# A minibinder for an archaeal nucleotidyltransferase

The surface this binder covers is an exposed loop with helices and nonpolar side chains around it. It belongs to a nucleotidyltransferase from Candidatus Bathyarchaeota archaeon, and the binder is a 71-residue miniprotein. Every structure and every effect on binding described here is predicted by computation, not measured.

Target sequence: MLNTLKNLVRRLISVLRETGLEYAFTGAIAVSFYGVPRTTVDVDIMVMVSSEEDVDKLVSALKRAKLKVEKEAIMRVLKSDYRILTIGDEKSPYNVDIIFSEKKFKKRRGVIFDANTFFQDPEELVLAKLRMIKATVSRGKAVKDVEDIKGIIKFTKIDLKRVKLKAEKEGTIETLEEILTELK

Starting binder: QRLHPVIFRVEYGGEEYVVEFLTDFEPSDDEEYVRIERDPDDPNIVTALFFDPDGDLLSEEEVSIEELLRQ

Folding the sequences together gives this model.
Amino acid sequence: MLNTLKNLVRRLISVLRETGLEYAFTGAIAVSFYGVPRTTVDVDIMVMVSSEEDVDKLVSALKRAKLKVEKEAIMRVLKSDYRILTIGDEKSPYNVDIIFSEKKFKKRRGVIFDANTFFQDPEELVLAKLRMIKATVSRGKAVKDVEDIKGIIKFTKIDLKRVKLKAEKEGTIETLEEILTELK
Amino acid sequence: QRLHPVIFRVEYGGEEYVVEFLTDFEPSDDEEYVRIERDPDDPNIVTALFFDPDGDLLSEEEVSIEELLRQ
């Protein structure tokens, strides 16, 4: 029997902590930490790398975590506009999506699977999901993101005034207000 | 065949946990979603309810919190 997703997440936390790199879980793992049940076969993490030395630290850590990573693939992605690399786990059928940030990002400390780690800031996570909903040509594909936003707002204390101000600047306020009306 | 992770937060015994439940339910697309409901009579039991994007119930599965916490 292959290892669980819990096992993969715990391995990642262990090795990423040792690197000293800025990182945070996002996607389904962050959403579930914030209180929204999710089915998932992927682990999404944000990582900031500033140098080739940082890349070397990350590659070493990911190999210790038993992930299928090649330095050349990371270097190629860092030069691209997309900046997301998907790598497989050697011990499970699950994937890890690594999102490379050029800038420091907001994060929140928390505990998952009895391990201390970091999650994308919940206000930033809501804003990111609003952007994804706005970019979608089909509202049907947006249903999960809408439900995630509703759940984060319901179960996690966030500053809605701050979120509304940022949503106005990003052009997503109408979508946010529709979601807030549905929460009543 | 393949077991699918469901990750959820649950309160039990005055503490909060994030747990992994492996369901036999196989999602047919990535737009399906899950809800977790507490059993009204047994604090150890939750039900995982799986819905299609239209909100129609596809499957349900009872889950023991104590069993998950022992993993």

The target loop runs from Gly35 to Val41, and the binder's first strand forms backbone hydrogen bonds with its Arg38 and Thr40. Nearby, the target offers a largely nonpolar patch of Leu5, Phe33, Tyr94, Ile112 and Phe113, and a helix bearing Lys144 and Glu147. Each mutant is built on, and compared with, the best design so far, called the baseline.

## Strand 1 and the target loop

Q: What does L3K/H4Y/I7V do to the starting design?

A: The modelled interaction gets stronger, and this mutant becomes the baseline. Binder Val7 keeps the backbone hydrogen bond to target Arg38 and the contacts with Ser32 and Phe113, giving up only Leu5. Binder Tyr4 now brushes target Thr39 and Val41, and binder Val6 settles against Thr39, while the new Lys3 has no lasting partner. Valine suits a strand and may fit more comfortably than isoleucine, but the replacements share the credit.

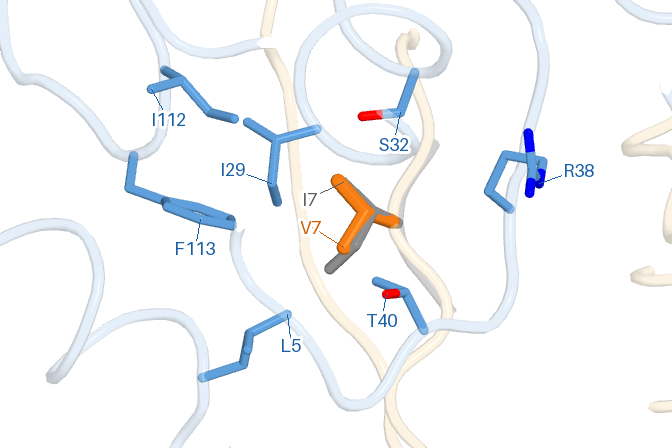
I7V near target Leu5, Ser32, Arg38 and Phe113, with the old side chain in gray, the new one in orange and target residues in blue. These views use one predicted model apiece and draw its polar contacts as dashes; the text counts only contacts that most of the models share.

Q: How does V6D/F8W/R9I fare?

A: It ranks far lower, and no reliable binding arrangement emerges. In the baseline, binder Val6 rests on target Thr39 and Phe8 on target Pro37, while Arg9 hydrogen-bonds to the backbone of target Phe33. Isoleucine's side chain cannot make that bond, aspartate puts charge in a nonpolar residue's place, and tryptophan needs extra room. Any of these could be responsible.

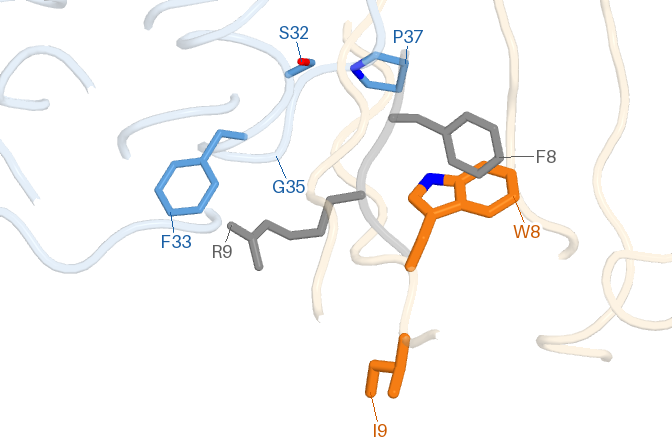
R9I and F8W laid onto the earlier design's pose, beside target Phe33, Gly35 and Pro37.

## Strand 2 and its surroundings

Q: What follows from V18L/E31L?

A: The pair is predicted to be harmful. Binder Leu18 keeps valine's contacts with target Phe33 and Ile112, and adds Ser32 and a backbone hydrogen bond with Phe113. Binder Leu31 stays against target Gly140 and Lys141 but loses glutamate's hydrogen bond to Ser138, and binder Asp30 lets go of target Lys144. The lost polar bonds may outweigh the added packing.

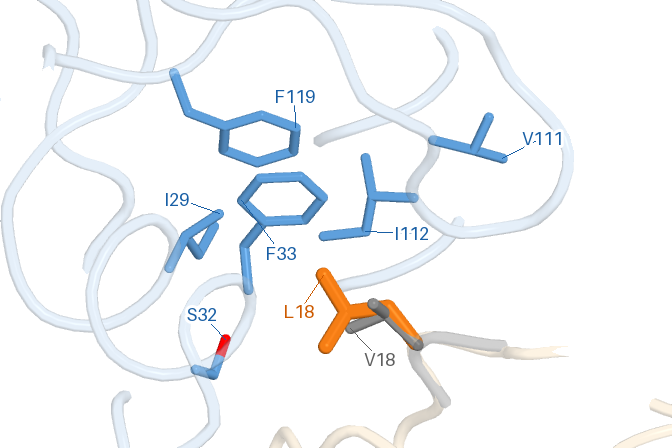
V18L among target Ser32, Phe33 and Ile112.

Q: What is the effect of V7P/V18F?

A: It is predicted to be harmless, ranking about level with the baseline, which stays in place. Proline has no amide hydrogen, and binder position 7 loses its backbone bond with target Arg38. It bonds instead to target Ser32 and touches Leu5 and Thr40. Binder Phe18 spreads across target Ser32, Phe33, Ile112 and Phe113, so gains and losses may cancel.

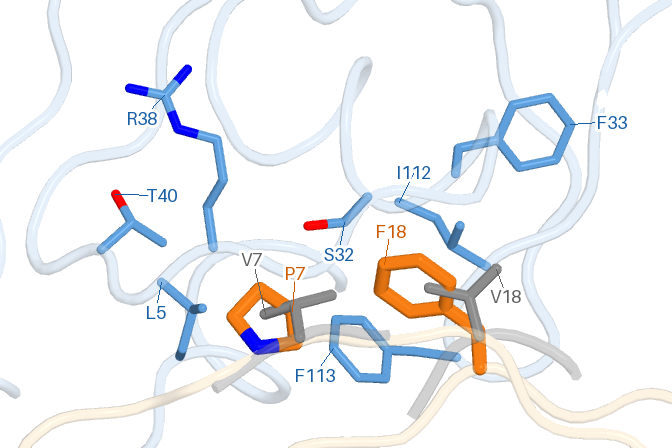
V7P and V18F with target Leu5, Ser32, Phe33, Ile112 and Phe113.

Q: Where does P5K/E20D rank?

A: Far below the baseline, with no dependable placement on the target. Binder Pro5 normally nestles against target Leu5 and Tyr94, a poor setting for a long, charged lysine. Binder Glu20 accepts hydrogen bonds from the backbone of target Leu5 and Lys6 near the start of a helix, where exposed amides welcome a carboxylate. Aspartate keeps the charge but may fall short of them.

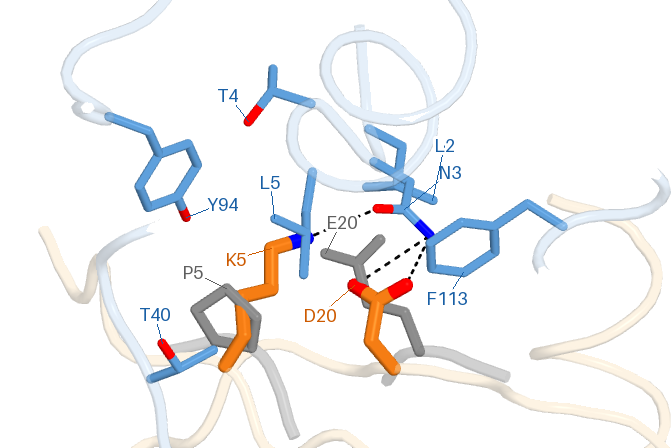
P5K and E20D near target Leu5, Thr40, Tyr94 and Phe113.

Q: What happens with V6F/Y17F/E20A?

A: The modelled interaction gets much weaker. Binder Ala20 still touches target Phe113 but loses the bonds to Leu5 and Lys6. Binder Phe6 extends valine's contact with target Thr39 to Pro37 and Arg38, while position 17 stays off the target. Losing the carboxylate is a plausible cause, although the bulky ring might also disturb the strand.

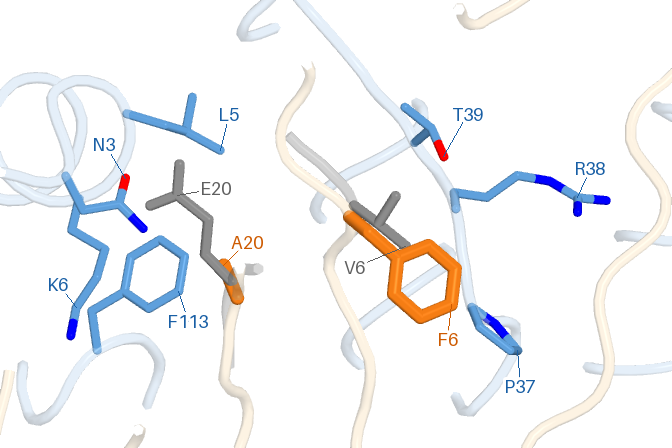
E20A and V6F beside target Leu5, Lys6, Pro37, Arg38 and Thr39.

Q: How does E15K/V19L compare?

A: It is predicted to be helpful, and both replacements carry forward into a new baseline. Binder position 15 has no steady partner before or after, and Leu19 only grazes target Phe113, as valine did. Elsewhere, binder Tyr33 comes to rest on target Glu147. These contacts do little to explain the gain, which may arise indirectly from the binder's charge or internal packing.

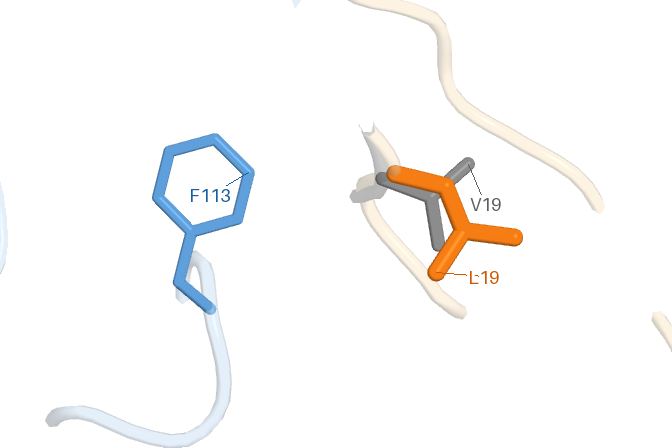
V19L next to target Phe113.

## Strand 1 and the flanking polar contacts

Q: What does P5A/T23A/L69I do?

A: This mutant ranks lower. Binder Ala5 retains proline's contacts with target Leu5 and Tyr94 and its backbone bond with Thr40, and positions 23 and 69 remain away from the target. However, binder Val6, Val7 and Val18 lose their contacts with target Thr39, Phe113 and Phe33, respectively. Proline's rigid ring may help hold the strand in position.

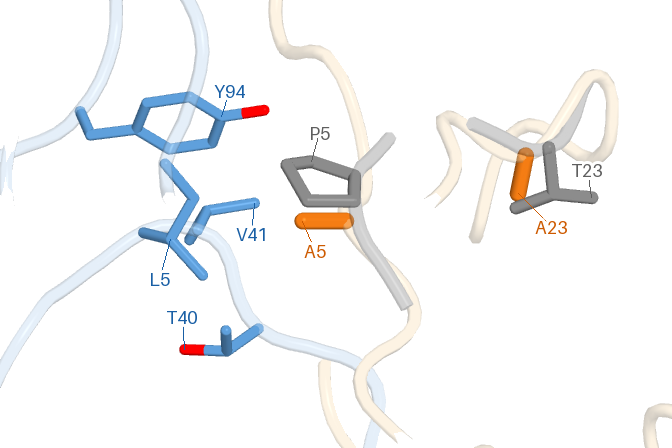
P5A and T23A, shown with target Leu5, Thr40, Val41 and Tyr94.

Q: What comes of V7A/R9E/D30K?

A: The replacements are predicted to be very harmful, and the binder shifts on the target. Binder Ala7 loses its side-chain contacts and pairs with target Thr40 instead of Arg38, displacing binder Pro5 from that bond. Binder Glu9 touches target Pro37 and no longer bonds to Phe33. Binder Lys30 leaves target Lys144 for salt bridges with Asp42 and Asp97, which apparently cannot make up for the slipped strand.

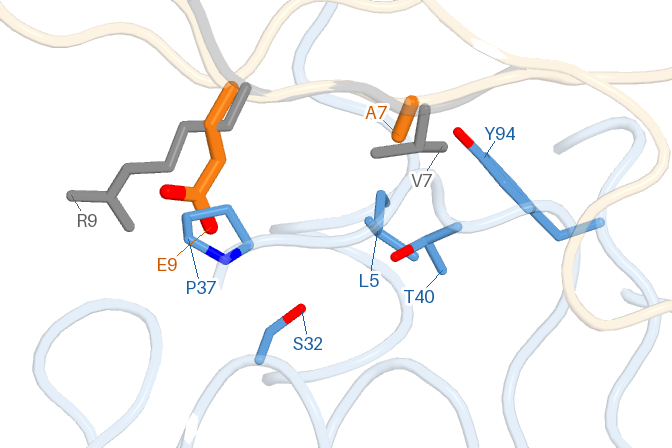
V7A and R9E, with the old binder laid onto the new pose, near target Ser32, Pro37 and Thr40.

Q: How does the interface respond to E20S/D30P?

A: The modelled interaction gets weaker. Binder Ser20 bonds to target Asn3 and still touches Phe113, but gives up Leu5 and Lys6. Binder Pro30 preserves the backbone bond to target Lys144. Suspicion therefore falls on the short, neutral serine, though proline could have costs of its own.

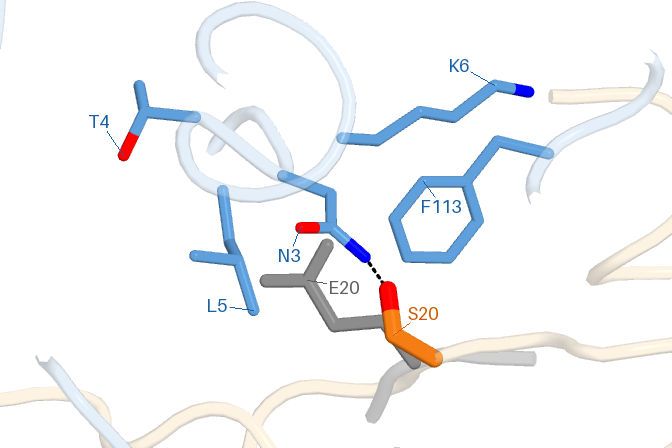
E20S near target Asn3, Leu5, Lys6 and Phe113.

Q: What about P5A/E20S?

A: It ranks below the baseline. Binder Ala5 holds target Leu5 and Thr40 but loses Tyr94, and Ser20 again trades the bonds to target Leu5 and Lys6 for Asn3. Binder Arg2 and Lys3 gain contacts, while Val6, Val7 and Arg9 lose some. Both replacements shrink side chains bordering target Leu5, which may loosen this corner.

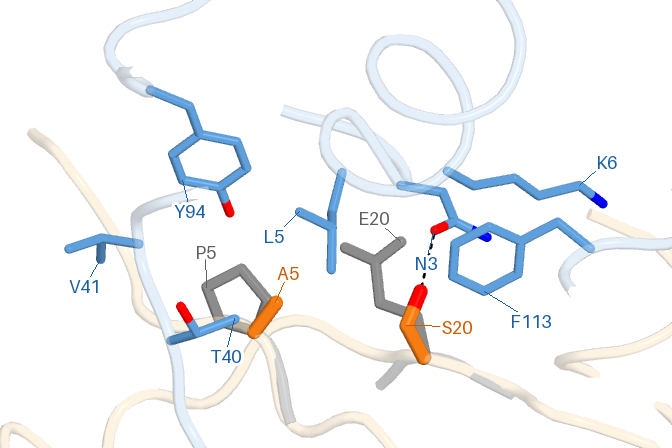
P5A and E20S around target Asn3, Leu5, Thr40 and Tyr94.

Q: What is the result of P5L/V6S?

A: It ranks much lower, and no trustworthy complex is predicted. Leucine is nonpolar, but it is larger and more flexible than the proline that sat against target Leu5 and Tyr94. Serine offers target Thr39 less surface than valine and favors strands less. Either replacement could unsettle the neighboring backbone pairing.

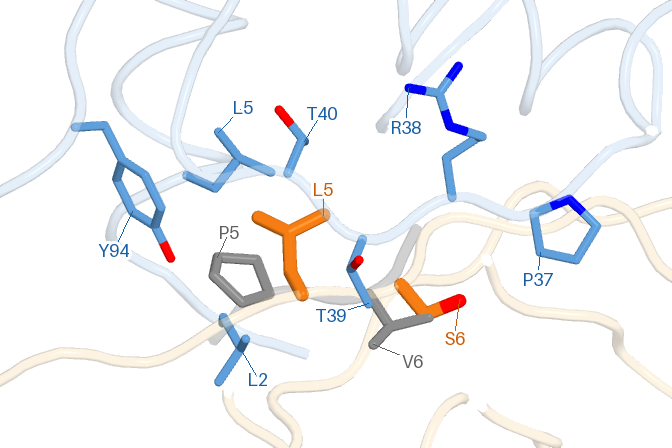
P5L and V6S beside target Leu5, Thr39, Thr40 and Tyr94.

## Strand 3 and the interface rim

Q: How does Y33L/V34L/F50L fare?

A: The predicted effect is harmful. Binder Leu33 still meets target Glu147, and Leu34 still lies against target Pro37 and Arg38, but position 50 loses its light touch on target Thr39. Binder Asp54 also loses a salt bridge with target Arg139, and Pro53 leaves target Gly140. Removing the aromatic rings may reshape the sheet that positions this loop.

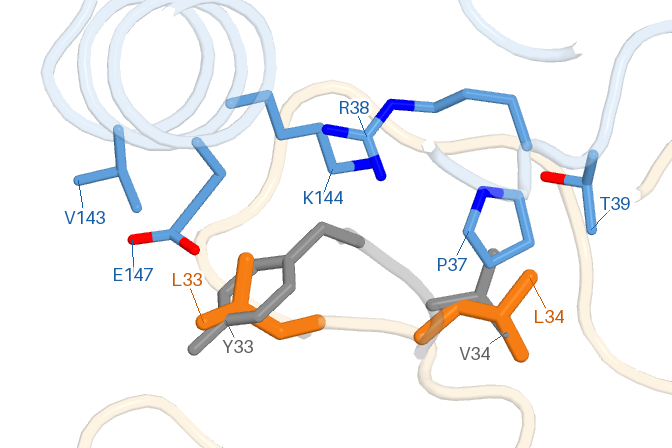
V34L and Y33L facing target Pro37, Arg38 and Glu147.

Q: What does E20S/L69I change?

A: The modelled interaction gets weaker. Binder Ser20 keeps only its contact with target Phe113, and binder Tyr33 parts from target Glu147. Because position 69 lies off the interface before and after, the likeliest cause is the loss of glutamate's bonds to target Leu5 and Lys6. An effect on the binder's own helix remains possible.

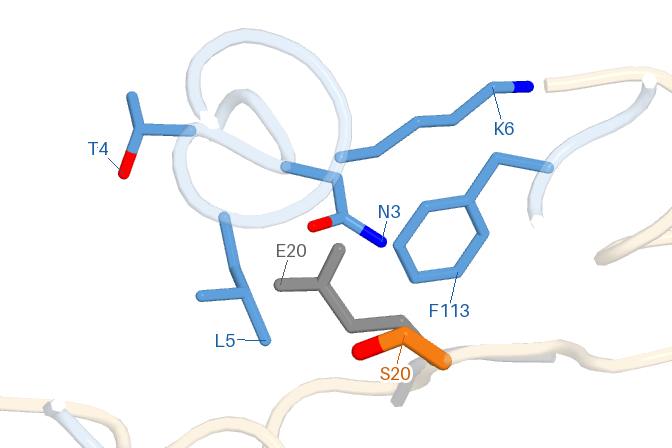
E20S with target Leu5, Lys6 and Phe113.

Q: Where does P5M/D30E rank?

A: Far lower than the baseline. Binder Met5 keeps proline's partners, target Leu5, Thr40 and Tyr94, and Glu30 keeps the backbone bond to target Lys144. Binder Val6, Val7 and Tyr33 lose contacts while Arg2 and Lys3 gain others. The contacts do not account for so large a drop, though lost rigidity at position 5 may contribute.

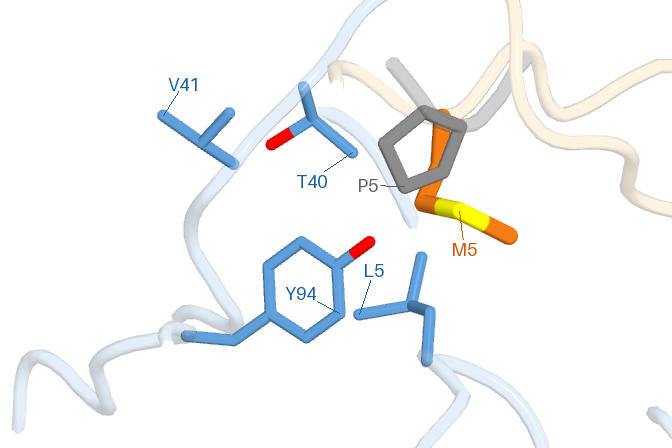
P5M against target Leu5, Thr40, Val41 and Tyr94.

## What this surface asks of a binder

The best design carries L3K/H4Y/I7V/E15K/V19L. It ranks higher than the start, and its interface is predicted with confidence.

Final binder: QRKYPVVFRVEYGGKEYVLEFLTDFEPSDDEEYVRIERDPDDPNIVTALFFDPDGDLLSEEEVSIEELLRQ

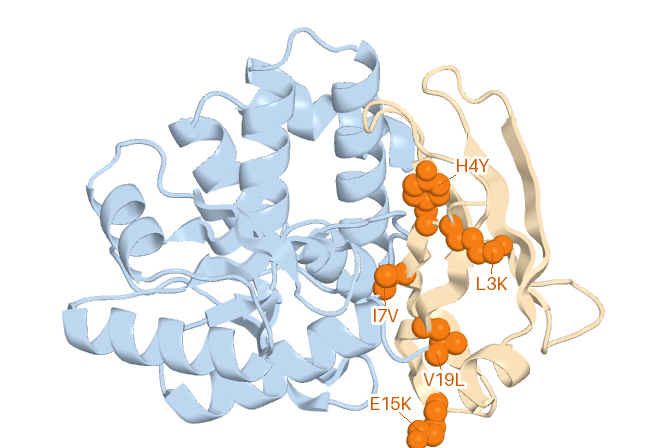
The final complex, with the target in pale blue, the binder in pale orange and side chains that differ from the start as orange spheres.

The predictions favor a binder strand paired with target Arg38 and Thr40. Along it, they favor Pro5 against target Leu5 and Tyr94, compact nonpolar residues at 6 and 7, Phe8 over target Pro37, and Arg9 reaching the backbone of target Phe33. On the next strand, binder position 18 suits a nonpolar side chain facing target Phe33 and Ile112, and position 20 suits a glutamate long enough to reach the backbone of target Leu5 and Lys6. At the rim, the favored design keeps binder Glu31, Arg35 and Asp54 paired with target Ser138, Glu147 and Arg139, respectively.

The predictions argue against replacing binder Pro5, Val6 or Arg9, or shortening Glu20. Every mutant that did so ranked lower, although none changed just one residue. Extra contacts elsewhere did not make up the difference.